# A nanobody against an EF-hand protein from Agaricales

A phenylalanine on one of the target's helices lies against both the framework and CDR2 of the starting nanobody. The target is an EF-hand domain-containing protein from Agaricales, possibly just one domain of it, and the site combines helical surface with a short loop. All structures and effects on binding described here are computed, and none is measured.

Target sequence: MRAETPEPSRVQGRRNNIANVQLLDDEGGISDQLEVCLKHIFAKYCVPPPPVSVASAKHILLVPPEGAYLSQDGLDQWAKDTNGHPFSQETKEELVEFLDVTESGELTFKGFLQIYQLQTENDEEETWRDLSNHGFDRTLKLVATRTEDITPTEPQP

Starting nanobody: QVQLQESGGGLVQPGGSLRLSCAASGDVFSIGSLGWYRQSPGKQRELVATIIDNKLAIHVYSVKGRFTISRENAKNAWYLQMNSLKPEDTGVYYCHAVTYDDEKSWGQGTQVTVSS

Numbering runs sequentially along each chain and follows no antibody scheme. Every mutation is in the nanobody, and each variant is compared with the parent sequence, the best design up to that point.

## 1. Phenylalanine in place of Tyr100

Tyr100, in CDR3, rests against His85 in the target's loop. Removing its hydroxyl is computed to be strongly unfavorable. No reliable bound arrangement emerges, which suggests that this spot needs some polarity as well as a ring.

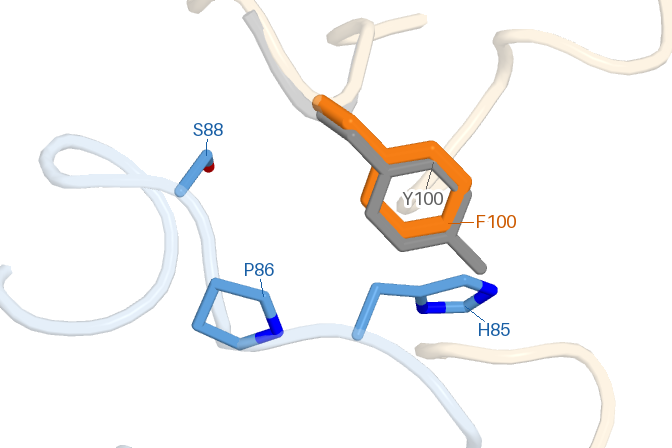
Phenylalanine in place of Tyr100 near target His85, Pro86 and Ser88, with the old side chain gray, the new one orange and target residues blue. The close-ups each come from a single predicted structure, whose polar contacts are dashed; only those that persist from model to model count as bonds in the text.

## 2. Asparagine in place of Ile58

Ile58, in CDR2, lies against the target's Phe98. With asparagine, the modelled interaction gets much weaker and the nanobody's placement becomes uncertain. A small polar amide is probably a poor cover for an aromatic ring.

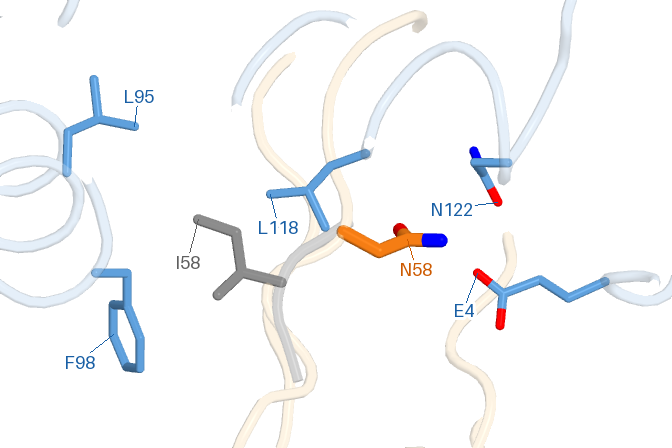
Asparagine in place of Ile58, overlaid on the parent's pose, near target Leu95, Phe98 and Leu118.

## 3. Leucine in place of Ile58

This mutation moves the branch point of the side chain that meets target Phe98. It is computed to be favorable, and the variant becomes the parent sequence. Leu58 keeps the Phe98 contact, while the nanobody's Thr50 now leans on target Glu94. Leucine's shape may let CDR2 settle more closely.

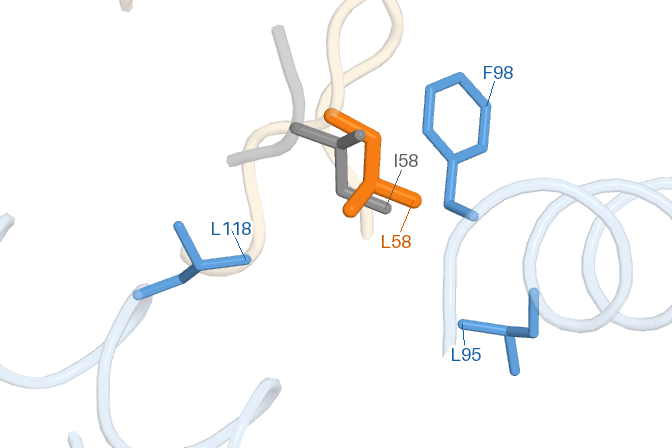
Leucine in place of Ile58 beside target Leu95, Phe98 and Leu118.

## 4. Glutamine in place of Tyr100

A flexible amide replaces the ring that contacts target His85. The modelled interaction gets far weaker, and the complex has no dependable pose. Polarity alone seems no more sufficient here than a ring alone.

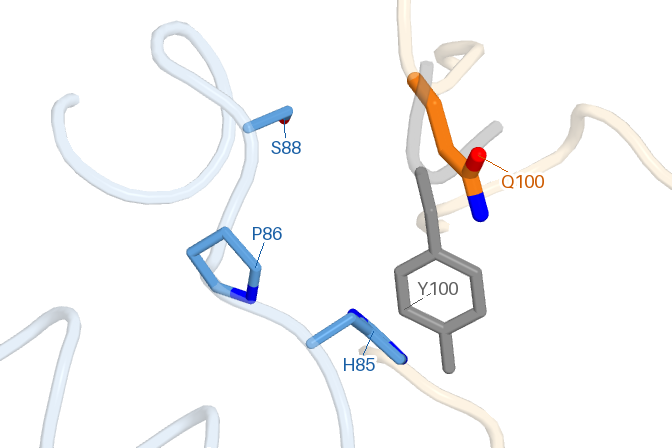
Glutamine in place of Tyr100 near target His85, Pro86 and Ser88.

## 5. Methionine in place of His59

His59, in CDR2, only grazes target Phe98. Methionine is computed to be unfavorable, so histidine stays. The new side chain is just as marginal to the interface, and the contacts do not explain the loss.

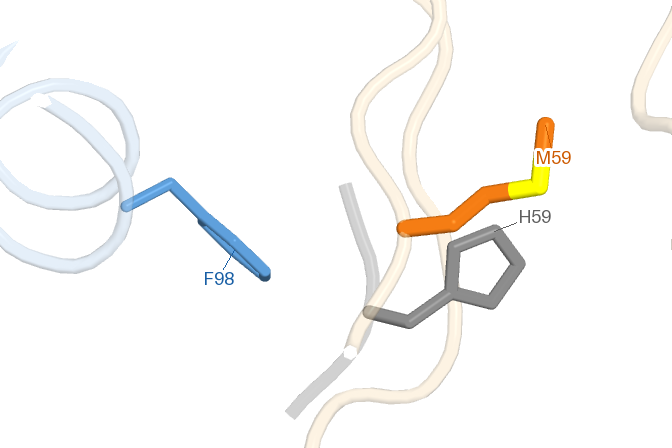
Methionine in place of His59, with target Phe98.

## 6. Serine in place of Asp53

Asp53, in CDR2, sits against target Asn83 and forms a hydrogen bond with it. The modelled interaction is essentially unchanged by serine, and the parent sequence is kept. Ser53 merely brushes target Asn83 and Phe87, so the hydrogen bond appears dispensable.

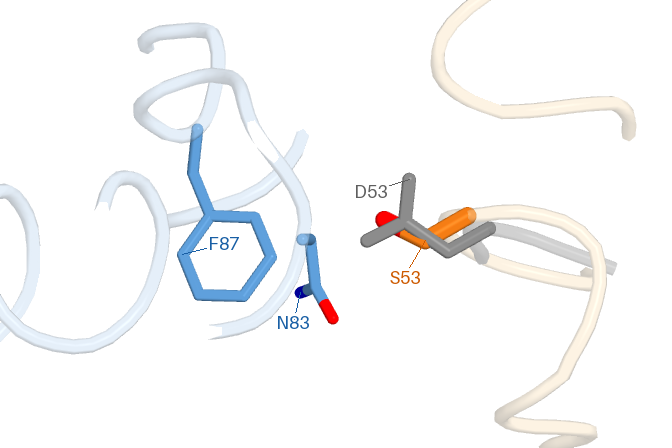
Serine in place of Asp53 near target Asn83 and Phe87.

## 7. Glutamate in place of Leu56

Leu56, in CDR2, nestles against target Ile115 and Leu118. Glutamate here is computed to be highly unfavorable, leaving no convincing complex. The likely cost is that of pushing a charge into a hydrophobic patch, where it gives up water for little return.

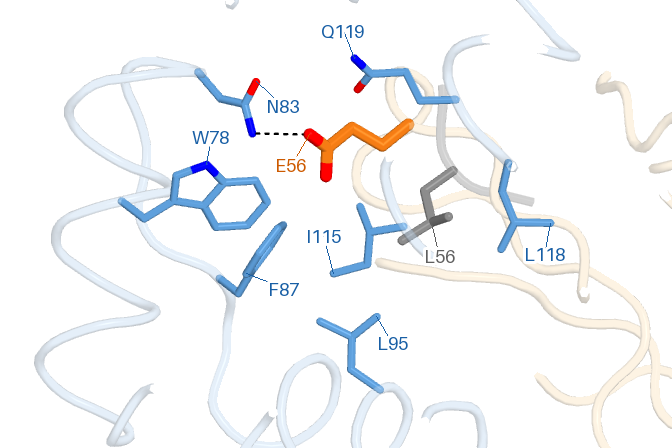
Glutamate in place of Leu56 among target Trp78, Phe87, Leu95, Ile115 and Leu118.

## 8. Leucine in place of Asp53 and phenylalanine in place of Val98

Asp53 is hydrogen-bonded to target Asn83, while Val98, in CDR3, lightly touches target Ser88 and Glu90. With both replaced, the modelled interaction gets much weaker and no pose can be trusted. Leucine may suit the polar Asn83 poorly, or phenylalanine may crowd CDR3, but the two effects cannot be separated.

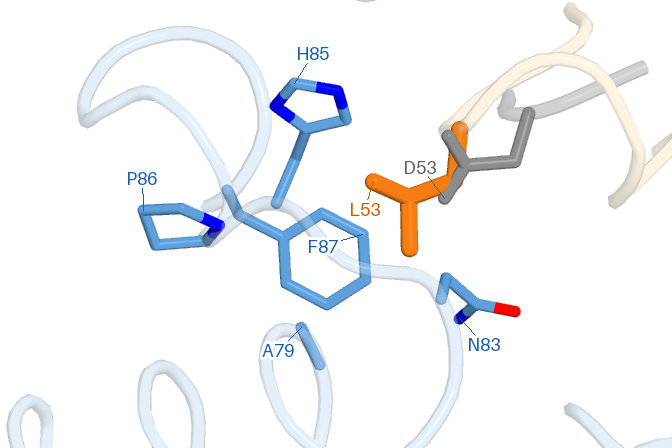
Leucine in place of Asp53 near target Asn83, His85 and Phe87.

## 9. Alanine in place of Tyr100

Only a methyl group remains of the side chain that meets target His85. The change is computed to be very unfavorable. Ala100 just skims target Ser88, and the nanobody's Thr50 loses its contact with target Glu94. Alanine is evidently too short to reach His85, and the effect may spread to CDR2.

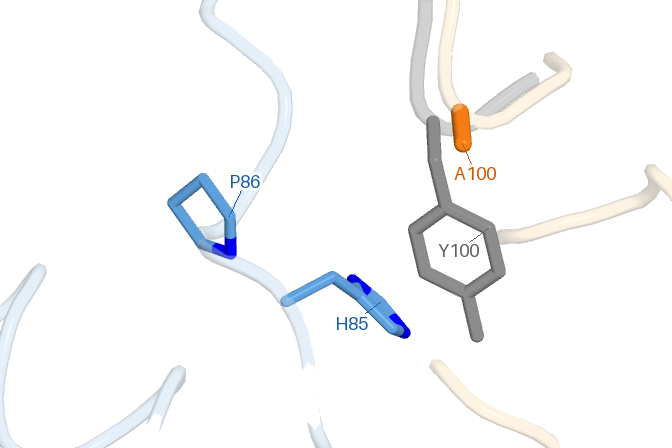
Alanine in place of Tyr100, with target His85 and Pro86.

## 10. Glutamate in place of Asp53

The acidic side chain that hydrogen-bonds to target Asn83 grows by one carbon. The modelled interaction gets stronger, and Glu53 joins Leu58 in the parent sequence. It still lies against Asn83, though without the hydrogen bond, which agrees with the serine result. Extra reach may allow a more comfortable fit, but no new contact accounts for the gain.

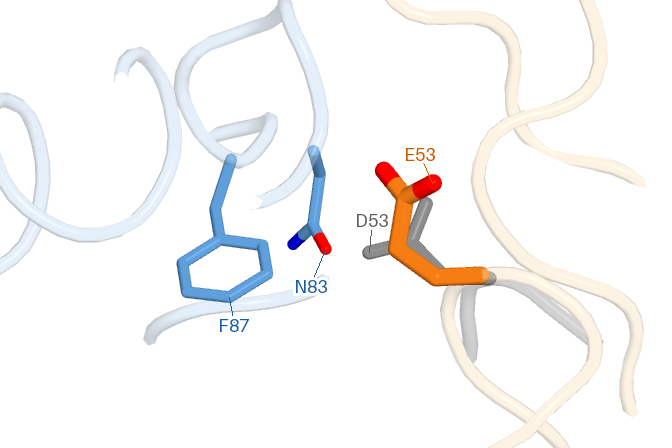
Glutamate in place of Asp53 near target Asn83 and Phe87.

## 11. Valine in place of Ile52 and asparagine in place of Tyr100

Ile52, in CDR2, spans target Phe87, Thr91 and Leu95, and Tyr100 contacts target His85. Together the mutations are computed to be unfavorable and are not kept. Val52 reaches only Thr91, while Asn100 still meets His85 and the nanobody's Glu53 gains a hydrogen bond to that histidine. Lost hydrophobic contact at position 52 is a plausible cause, although losing the tyrosine could matter too.

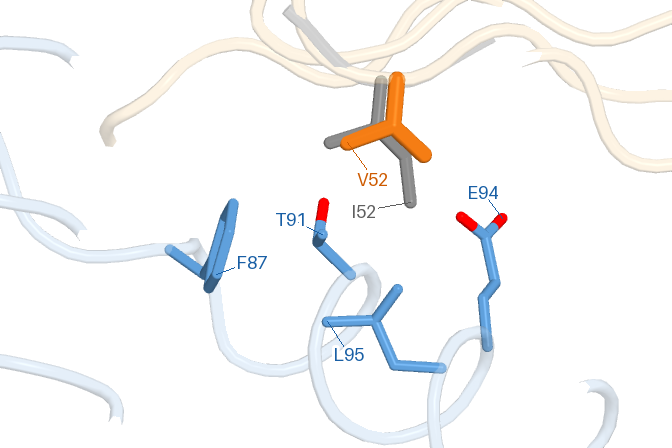
Valine in place of Ile52 near target Phe87, Thr91, Glu94 and Leu95.

## 12. Histidine in place of Tyr100 and arginine in place of Glu103

Both positions are in CDR3, where Tyr100 touches target His85 and Glu103 has no lasting contact with the target. The pair is computed to be favorable, and both mutations enter the parent sequence.

His100 keeps the His85 contact, and Arg103 finds no steady partner. Histidine, like tyrosine, combines a ring with hydrogen-bonding ability, while arginine might ease long-range repulsion from the acidic target. Neither can be credited alone.

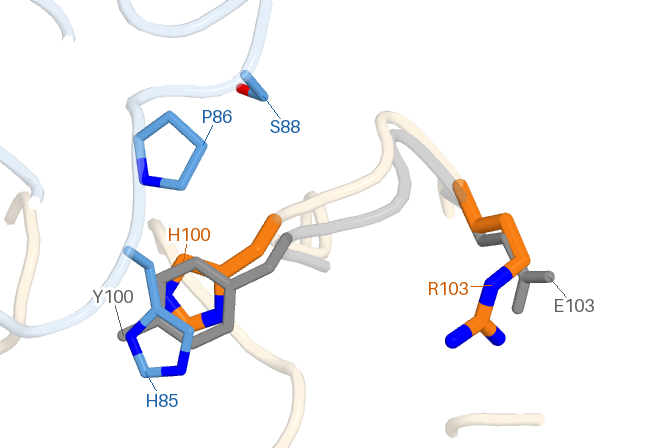
Histidine in place of Tyr100 and arginine in place of Glu103, with target His85, Pro86 and Ser88.

## 13. Glutamine in place of Asp102

Asp102, in CDR3, lies against target Ser88 and Gln89 and hydrogen-bonds to the Gln89 backbone. With glutamine, the modelled interaction gets weaker. Gln102 retains only the Ser88 contact, and the nanobody's Lys55 loses its backbone hydrogen bond with target Asn122. Gln89 begins a helix, where exposed backbone NH groups probably prefer a short, negatively charged partner.

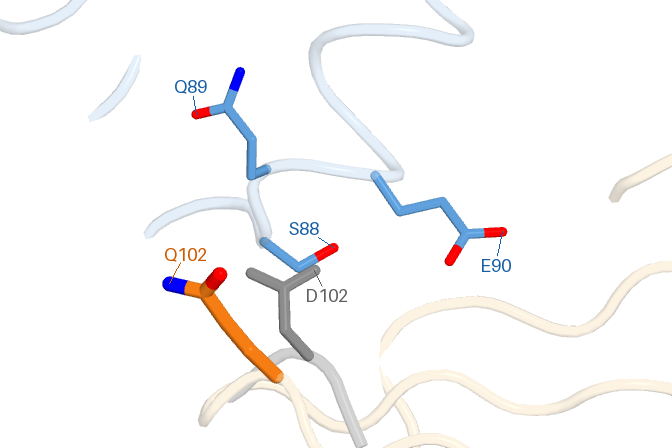
Glutamine in place of Asp102 beside target Ser88, Gln89 and Glu90.

## 14. Isoleucine in place of Asp102

A hydrocarbon replaces the carboxylate bonded to the backbone of target Gln89. This is computed to be strongly unfavorable. Ile102 makes only glancing contact with target Ser88 and Glu90. The nanobody's Thr50 loses the hydrogen bond it has in the parent to target Glu94, and the backbone bond between its Lys55 and target Asn122 also goes. Isoleucine cannot accept a hydrogen bond, and without that anchor the whole nanobody may shift.

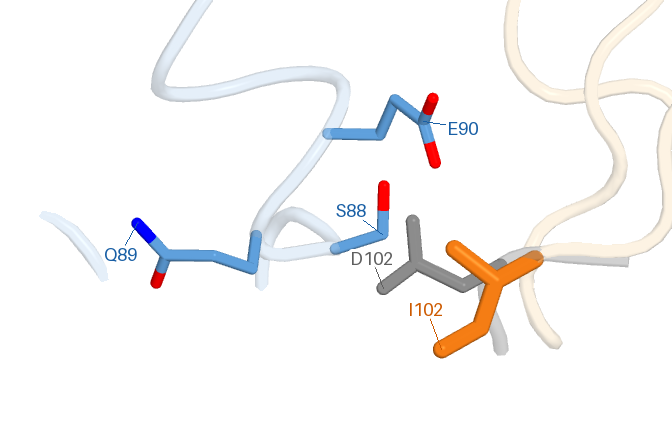
Isoleucine in place of Asp102 beside target Ser88, Gln89 and Glu90.

## 15. Tyrosine in place of Lys104

Lys104, in CDR3, forms a salt bridge with target Glu90. Tyrosine is computed to be about neutral, and the parent sequence stands. Tyr104 makes no persistent contact, so the salt bridge seems to add little, as is common for charge pairs exposed to water.

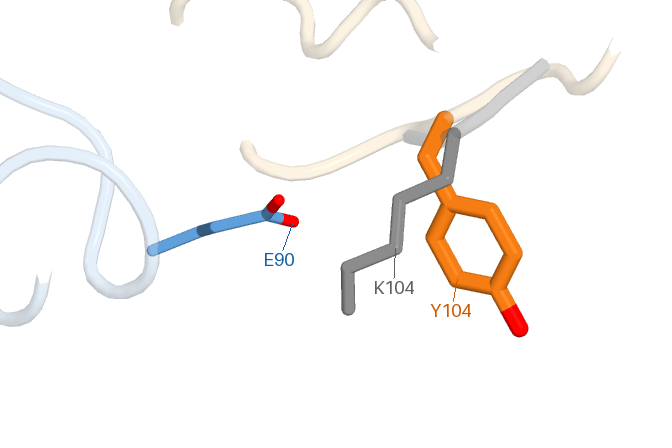
Tyrosine in place of Lys104, with target Glu90.

## 16. Threonine in place of Asp102

Here a small hydroxyl-bearing residue replaces the aspartate that contacts target Ser88 and Gln89. The modelled interaction gets far weaker. Thr102 touches only Ser88, and the nanobody's Lys55 again loses its backbone bond with target Asn122. Every replacement tried at 102 gives up the bond to Gln89, pointing to aspartate's charge and geometry. The two that branch next to the backbone fare worst, perhaps because they also strain the loop.

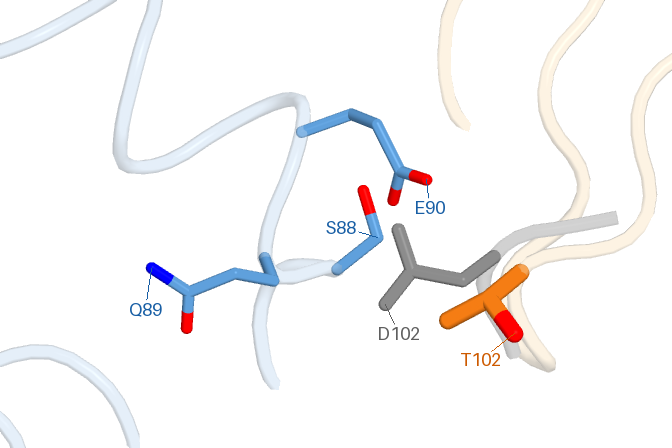
Threonine in place of Asp102 beside target Ser88, Gln89 and Glu90.

## 17. Aspartate in place of Glu53 and tyrosine in place of His100

Glu53 contacts target Asn83, and His100 contacts target His85. Restoring both starting residues is computed to be very unfavorable. Asp53 regains its hydrogen bond to Asn83 and Tyr100 meets His85, but the nanobody's Thr50 loses its hydrogen bond to target Glu94. The result supports Glu53 and His100 as a pair, and suggests that Arg103 cannot sustain the improvement without them.

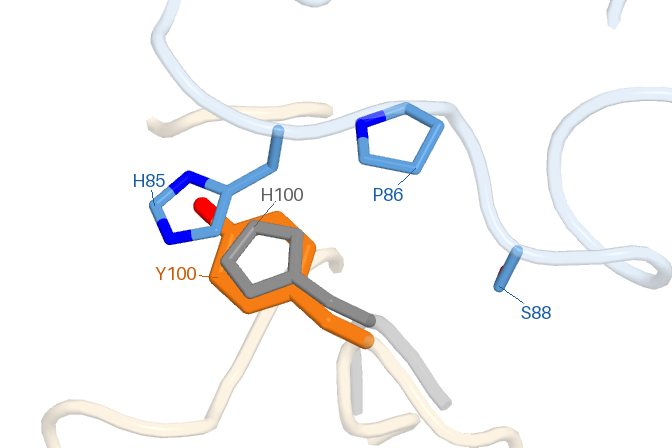
Tyrosine in place of His100 near target His85, Pro86 and Ser88.

## The best design and what the target wants

Variant 12 is the best overall, carrying Glu53, Leu58, His100 and Arg103. Its modelled interaction is much stronger than that of the starting nanobody, and its interface is predicted with confidence.

Final nanobody: QVQLQESGGGLVQPGGSLRLSCAASGDVFSIGSLGWYRQSPGKQRELVATIIENKLALHVYSVKGRFTISRENAKNAWYLQMNSLKPEDTGVYYCHAVTHDDRKSWGQGTQVTVSS

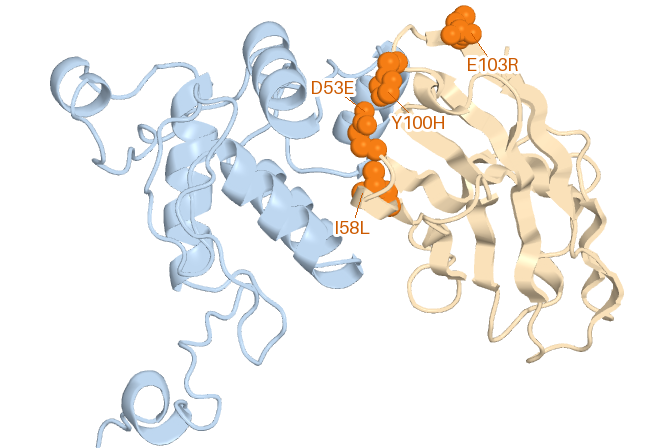
The final complex, with the target pale blue, the nanobody pale orange and the side chains that differ from the start as orange spheres.

The predictions favor hydrophobic CDR2 side chains on the target's nonpolar surface: Leu56 against Ile115 and Leu118, Leu58 against Phe98, and probably the full length of Ile52 across Phe87, Thr91 and Leu95. The nanobody's framework residues Leu47 and Val60 also cover Phe98. Its Thr50 bonds to target Glu94, and its Lys55 to target Asn83, Asn122 and Asp130, although none of these four nanobody positions is tested by mutation.

Along the target's loop and the helix ends beside it, the predictions favor specific polar residues: Asp102 at the Gln89 backbone, a polar ring such as His100 against His85, and Glu53 beside Asn83. The hydrogen bond from position 53 and the salt bridge from position 104 appear optional. The changes to avoid are a charge at 56, a small polar residue at 58, methionine at 59, loss of either ring or polarity at 100, and replacement of Asp102.